Redesigning a minibinder for a DUF1330 domain-containing protein

The surface that the binder covers is helical, with a few hydrophobic side chains set among acidic, basic and polar ones. It belongs to a DUF1330 domain-containing protein from Alphaproteobacteria, and a 94-residue minibinder lays its strands and loops across it. All structures here are models, and computation, not experiment, decides whether a change helps binding, harms it or leaves it alone.

Target sequence: MKGYWIVKVNDLHPDKQKIYKELATETVKKFNGRFLVRGGKNITMEGREFERNVIVEYETFDLAKQAYNSDEYQNAKKILGEDKDRLFAIVEGVE

Starting binder: SKREKLEKKARKYAIEYIKKHALNEKDVKKYIERLDKLLKEGEKVVILKIKSKDKNGNDVLRTIALLFEEDYVEFYPMKIGPGGTLKIIIIELN

Modelled complex:
Amino acid sequence: MKGYWIVKVNDLHPDKQKIYKELATETVKKFNGRFLVRGGKNITMEGREFERNVIVEYETFDLAKQAYNSDEYQNAKKILGEDKDRLFAIVEGVE
Amino acid sequence: SKREKLEKKARKYAIEYIKKHALNEKDVKKYIERLDKLLKEGEKVVILKIKSKDKNGNDVLRTIALLFEEDYVEFYPMKIGPGGTLKIIIIELN
């Protein structure tokens, strides 16, 4: 079963986001992830608004977990610090 | 200006990192030239990637990021790949 990163973000720190993206992109590459959604157009139909939405597909749920827990991603997360507004879930696909 | 003073300080830290981790002296010179071109652009975020090796001799990518604020710079020396590392160093104007 494929694994997915589902991320909703408001960029409180756009400049730190640039630096975070460098490490996050390399993390996704390392674990053979594929960006399906990366900050494109969005419309919030219900619930709280998030200006940026990201979906990454991984070959397995376990790989999606490993990518999140990797030193590479945890260092990327550290760049954003505690003052951030994001929802991050790891979910299993149907295939 | 404050920006120019911060650039001068940040450049010293970045060059020290380049000299420590670049593969050879030719690459050191190349990366310093790239750093100076990036600094001249005057952007708030400067990112420079350098080819390097880890402690085991494997090829790795290292990244220098500089985030310029009004009175300080955040310096991010980063090793990319397995066992990746990050430091956050605050370089103050005074």

The target's hydrophobic Ile19, Leu23 and Ile79 are accompanied by Asp15, Lys16, Lys18, Glu22, Glu26, Thr27 and Lys30 in one helical stretch and by Asp71, Glu72 and Asn75 in another. Every change is to the binder. Each mutant is built from and compared with the current lead, initially the starting design.

1. Thr63Ile and Ala65Ser, both on strand 2, give a predicted gain. Thr63 has no steady contact, whereas Ile63 packs against the target's Leu23, which binder Ile80 leaves. Ser65 rests on the target's Ile19, as alanine does. Elsewhere, binder Met78 reaches the target's Asn75, and the backbones of Gly81 and Gly83 hydrogen-bond to its Glu72 and Asp71, respectively. A greasier side chain beside Leu23 plausibly helps, though the two changes are not tested apart. This mutant becomes the current lead.

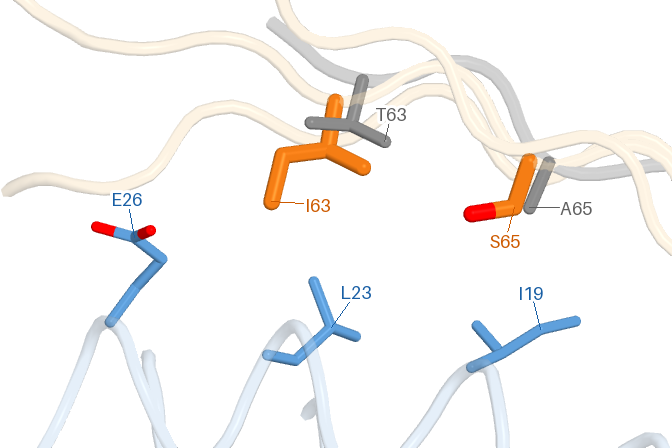
Thr63Ile and Ala65Ser near the target's Ile19, Leu23 and Glu26, with old side chains gray, new ones orange and target residues blue. In every panel, a dashed line is a polar contact in that particular model; some don't hold up in repeat predictions, and the text doesn't count them.

2. With Lys49Ala on strand 1 and Gly84Val in a loop, the mutant is expected to be a much weaker binder. In the current lead, Lys49 forms salt bridges with the target's Glu22 and Glu26, and the Gly84 backbone hydrogen-bonds to its Asn75. The mutant cannot be placed reliably on the target. Alanine removes the charge, and valine restricts the backbone far more than glycine, so either could be responsible. The pair is dropped.

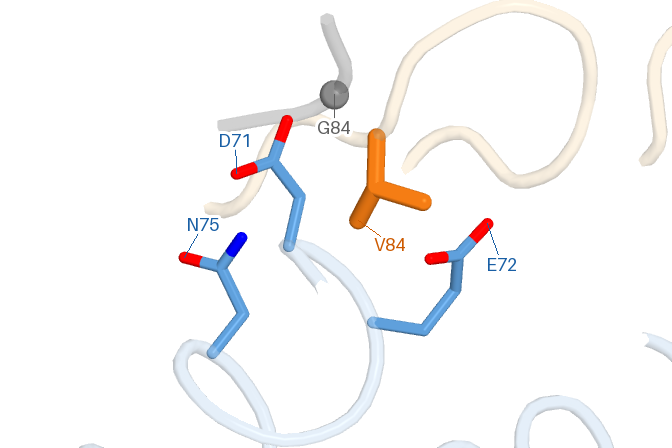
Gly84Val beside the target's Asp71, Glu72 and Asn75.

3. Met78Ala on strand 3, together with Thr85Ser on strand 4, ranks far higher. Met78 touches the target's Leu23 and Asn75, while alanine keeps only Leu23. Position 85 grazes Asn75 before and after. Binder Ile80 gains the target's Glu72, but Gly83 loses its hydrogen bond to Asp71, and Leu86 leaves the target's Lys78. Removing bulk may let the strands settle more comfortably, although the contacts neither show this nor apportion the credit. Both changes enter the current lead.

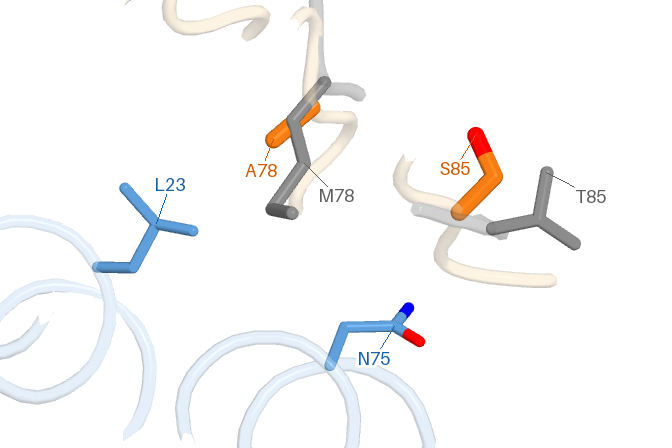
Met78Ala and Thr85Ser with the target's Leu23 and Asn75.

4. Tyr13Glu and His21Asn leave predicted binding essentially unchanged. Both lie on the binder's first helix, and neither holds a contact with the target before or after. Trading these rings for an acid and an amide seems to matter little away from the interface, and the current lead stands.

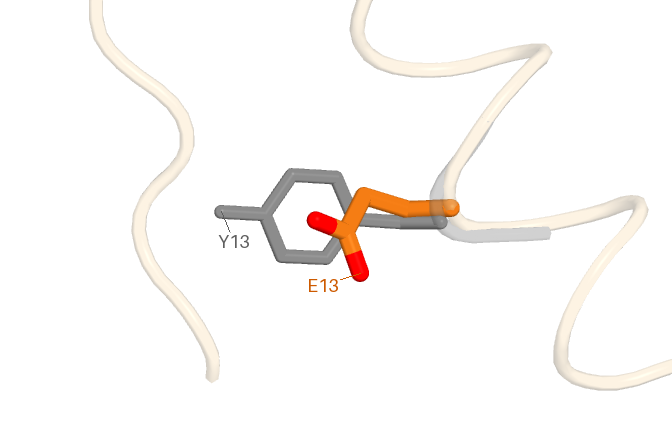
Tyr13Glu, with no target residue close enough to draw.

5. The mutant carrying Glu70Lys in a loop and Ile88Val on strand 4 ranks about level with the current lead. One change reverses a charge and the other trims a methyl group, but neither position engages the target with either side chain. The mutant is set aside.

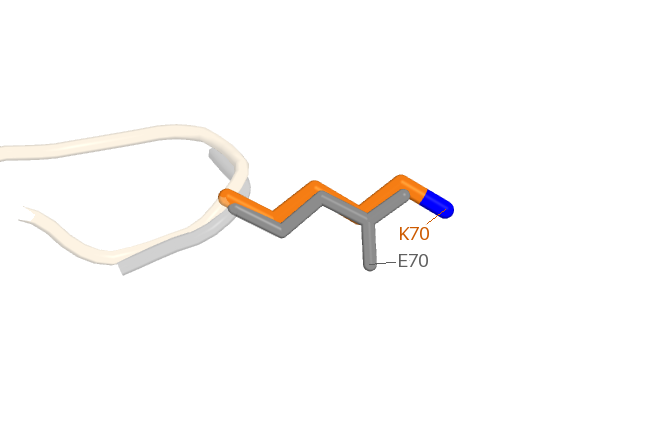
Glu70Lys, with no target residue within drawing range.

6. Pairing Tyr13Glu with Ile88Val brings no appreciable predicted gain or loss. The helix and strand positions again make no lasting contact with the target, consistent with their behavior in other pairings. The current lead is retained.

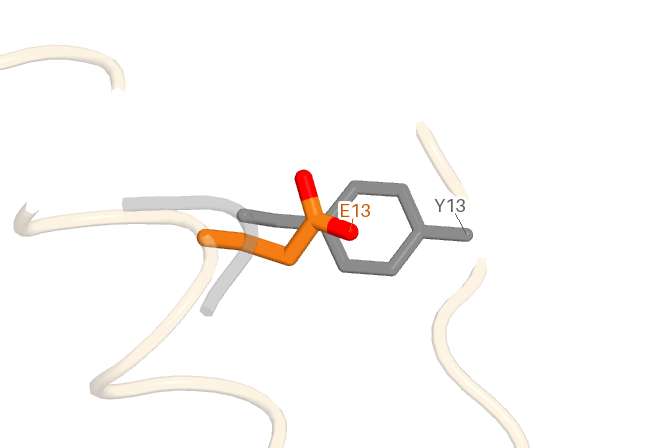
Tyr13Glu, shown without target residues because none is near.

7. Leu61Ser on strand 2 and Ala78Arg on strand 3 produce a large predicted loss. In the current lead, Leu61 lies against the target's Glu26 and Ala78 against its Leu23, but the mutant yields no trustworthy arrangement of the complex. Arginine probably brings too much bulk and charge to a hydrophobic spot, while serine offers little surface for packing. Their effects cannot be separated, and neither is kept.

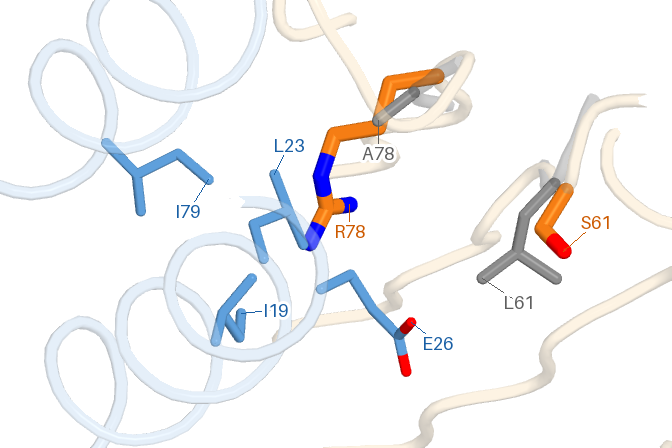
Ala78Arg and Leu61Ser, laid onto the earlier design's pose, with the target's Ile19, Leu23, Glu26 and Ile79.

8. Ile47Val on strand 1 plus Leu86Phe on strand 4 scores far below the current lead. Ile47 covers the target's Ile19 and Glu22, but the shorter valine reaches only Glu22. Phe86 keeps leucine's contacts with the target's Asn75 and Ile79 and adds its Leu23 and Lys78. Touching more residues need not mean fitting better: the ring may crowd the interface, or lost cover on Ile19 may be the cost. Both changes are discarded.

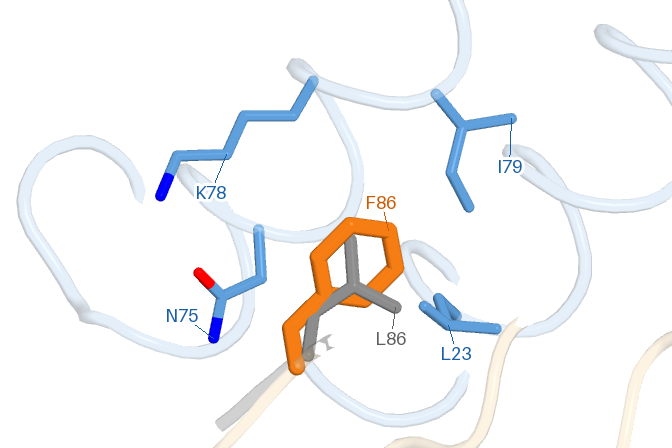
Leu86Phe among the target's Leu23, Asn75, Lys78 and Ile79.

9. For Lys49Glu on strand 1 and Lys79Glu on strand 3, predicted binding is sharply reduced. Position 49 exchanges its salt bridges for a negative charge close to the target's Glu22 and Glu26. Position 79 loses a glancing contact with the target's Glu72. Binder Ala78 also leaves the target's Leu23, and Ile80 leaves its Glu26. Repulsion is a likely explanation, and a need for positive charge at 49 would also fit mutant 2, though both carry a second change. The lysines stay.

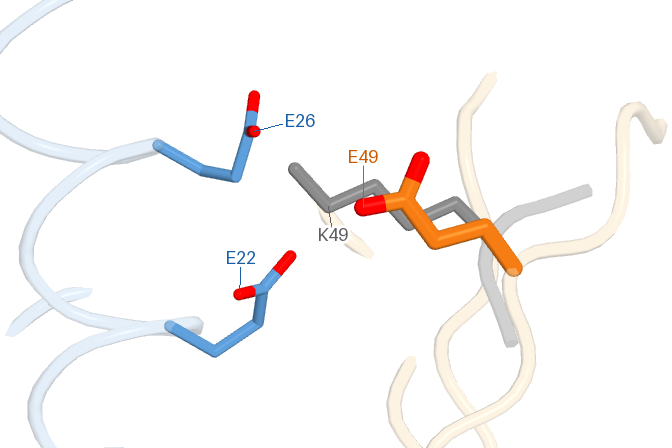
Lys49Glu facing the target's Glu22 and Glu26.

10. Pro77Ile on strand 3, combined with Ile88Val on strand 4, is expected to make a stronger binder. Neither position contacts the target steadily before or after, but binder Ile80 now also packs against the target's Lys30. Since Ile88Val appears in two neutral mutants, Pro77Ile is the likelier contributor, though it is never tried alone. Proline lacks a backbone NH and interrupts strand pairing, so isoleucine may steady the strand that presents Tyr76, Ala78 and Ile80. This mutant takes over as the current lead.

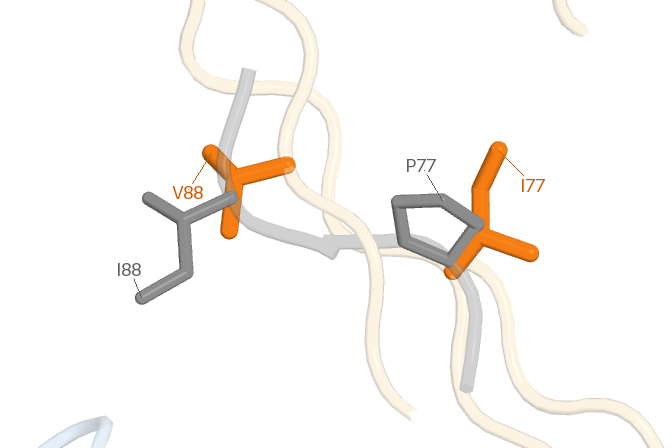
Pro77Ile and Ile88Val, with no target residue near enough to show.

11. Leu61Phe and Leu67Lys, both on strand 2, rank far lower. Phe61 lacks leucine's contact with the target's Glu26. Leu67 lies against the target's Asp15 and Lys16, whereas lysine touches Asp15 and Ile19, perhaps putting charge too near a hydrophobic surface. Binder Lys49 also loses its salt bridge to the target's Glu22 and approaches the like-charged Lys29, while Ile80 leaves the target's Lys30. The disturbance thus spreads beyond the changed positions, and both leucines are retained.

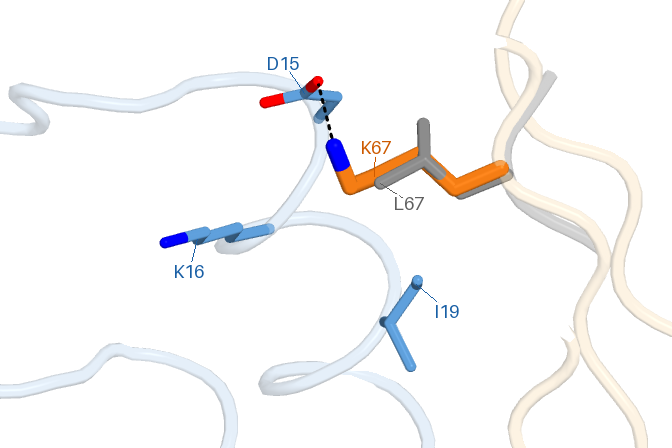
Leu67Lys near the target's Asp15, Lys16 and Ile19.

12. A large predicted loss follows Val45Tyr on strand 1 and Glu74Tyr on strand 3. Val45 nestles against the target's Asp15, Lys18 and Ile19, but tyrosine keeps only Lys18. Position 74 gives up a faint contact with the target's Lys16. The ring at 45 may be too large for valine's place, and removing an acid near a lysine could contribute. Neither change goes forward.

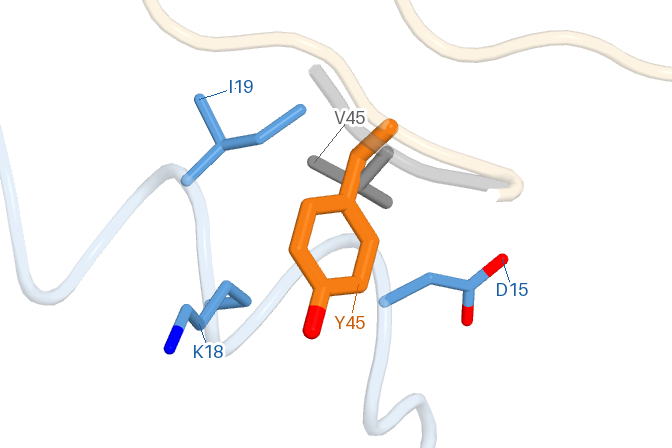
Val45Tyr with the target's Asp15, Lys18 and Ile19.

13. Arg34Glu on helix 2 and Glu70Lys in a loop make little difference to predicted binding. These opposing charge reversals fall at positions with no steady target contact in either form, so no interface salt bridge is at stake. The current lead remains.

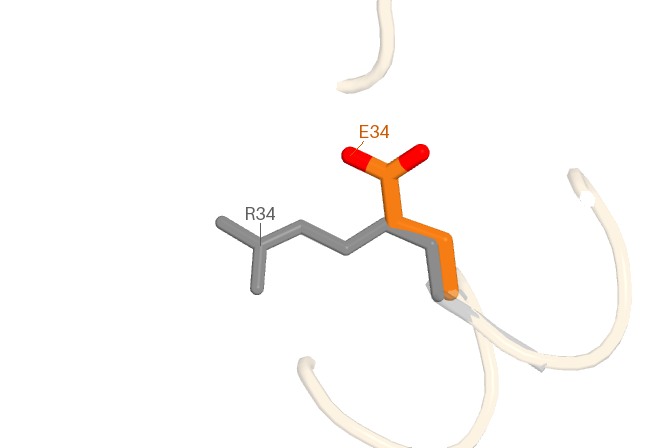
Arg34Glu, with no target residue close enough to include.

14. With His21Asn on helix 1 and Lys26Glu on helix 2, the ranking is about the same. Old and new side chains alike stay out of sustained contact with the target, which probably explains the tolerance. The pair is not adopted.

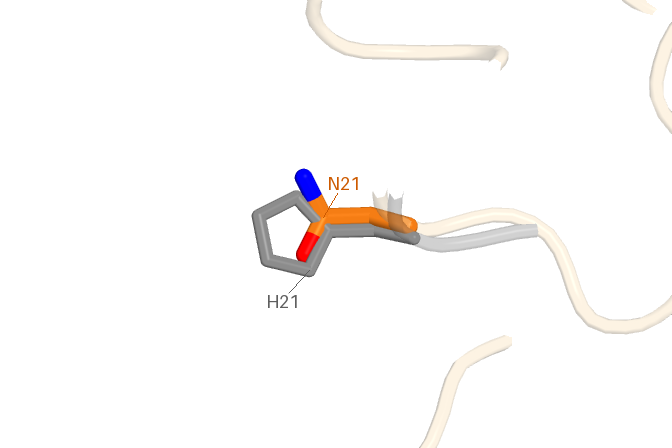
His21Asn, with no target residue in drawing distance.

15. Lys26Glu and Arg34Glu together score roughly even with the current lead. Both make helix 2 more acidic without making or breaking a target contact at those positions. Set beside mutant 9, this suggests that where a charge sits matters more than the binder's net charge. The current lead is kept.

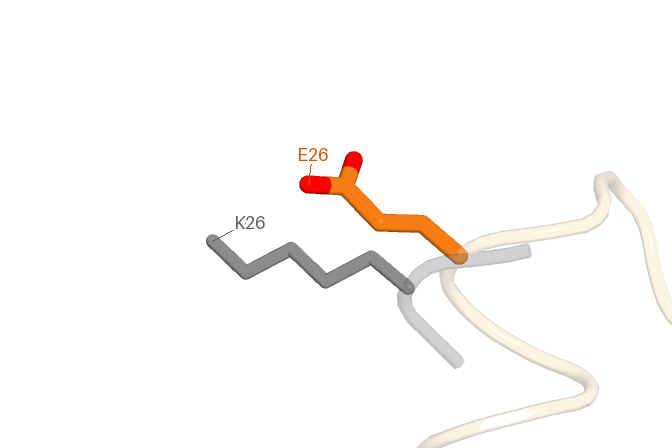
Lys26Glu, drawn without target residues as none lies nearby.

16. Ser65Gln on strand 2 and Pro82Arg in a loop greatly reduce predicted binding. Gln65 keeps serine's packing on the target's Ile19 and adds a hydrogen bond to that residue's backbone, while position 82 loses a marginal contact with the target's Lys30. Binder Ile80 gains the target's Leu23, and the Gly81 and Gly84 backbones bond to its Lys30 and Asn75, respectively. However, binder Val45 and Ile47 both leave Ile19, and Lys49 stops packing against the target's Glu26. The longer glutamine may displace strand 1, or arginine may reshape the loop. The mutant is rejected despite its new hydrogen bonds.

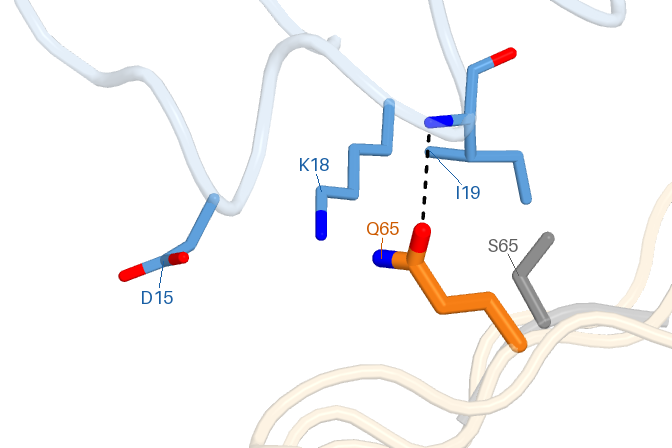
Ser65Gln beside the target's Asp15, Lys18 and Ile19.

The best design overall is mutant 10, which carries Thr63Ile, Ala65Ser, Pro77Ile, Met78Ala, Thr85Ser and Ile88Val. It ranks far above the start, and its interface is modelled with confidence.

Final binder: SKREKLEKKARKYAIEYIKKHALNEKDVKKYIERLDKLLKEGEKVVILKIKSKDKNGNDVLRIISLLFEEDYVEFYIAKIGPGGSLKVIIIELN

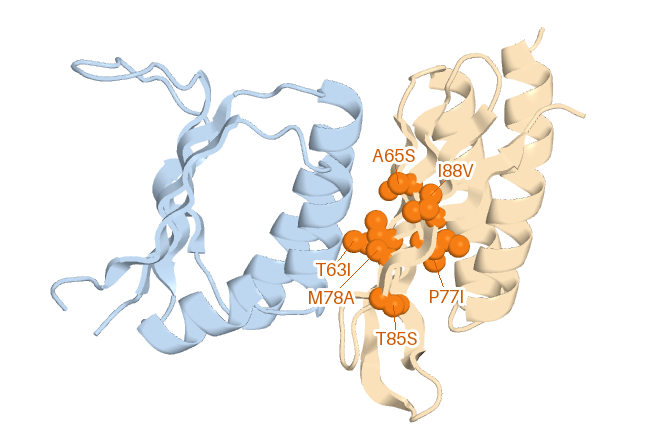
The whole final complex, with the target pale blue, the binder pale orange and side chains that differ from the start as orange spheres.

Because the changes come in pairs, preferences at single positions remain inferences. The predictions favor closely fitted cover over the target's hydrophobic residues: binder Val45, Ile47, Ser65 and Tyr76 on Ile19, Ile63 and Ala78 on Leu23, and Tyr76 and Leu86 on Ile79. Small side chains appear to suit positions 65 and 78, and a strand-forming residue suits 77.

Around this center, the favored binder has Lys49 paired with the target's Glu22 and Glu26, and Lys44 with its Asp15. Aliphatic side chains line the edges, with Leu61 on the target's Glu26, Leu67 on its Asp15 and Lys16, and Ile80 on its Glu26, Lys30 and Glu72. The Gly81 backbone adds a hydrogen bond to Glu72.

The tested helix positions and loop position 70 tolerate substitution. The predictions disfavor designs that remove or reverse the charge at 49, put aromatic rings at 45, 61 or 86, bring long polar or charged side chains to 65, 67 or 78, or give up strand 1's packing on the target's Ile19.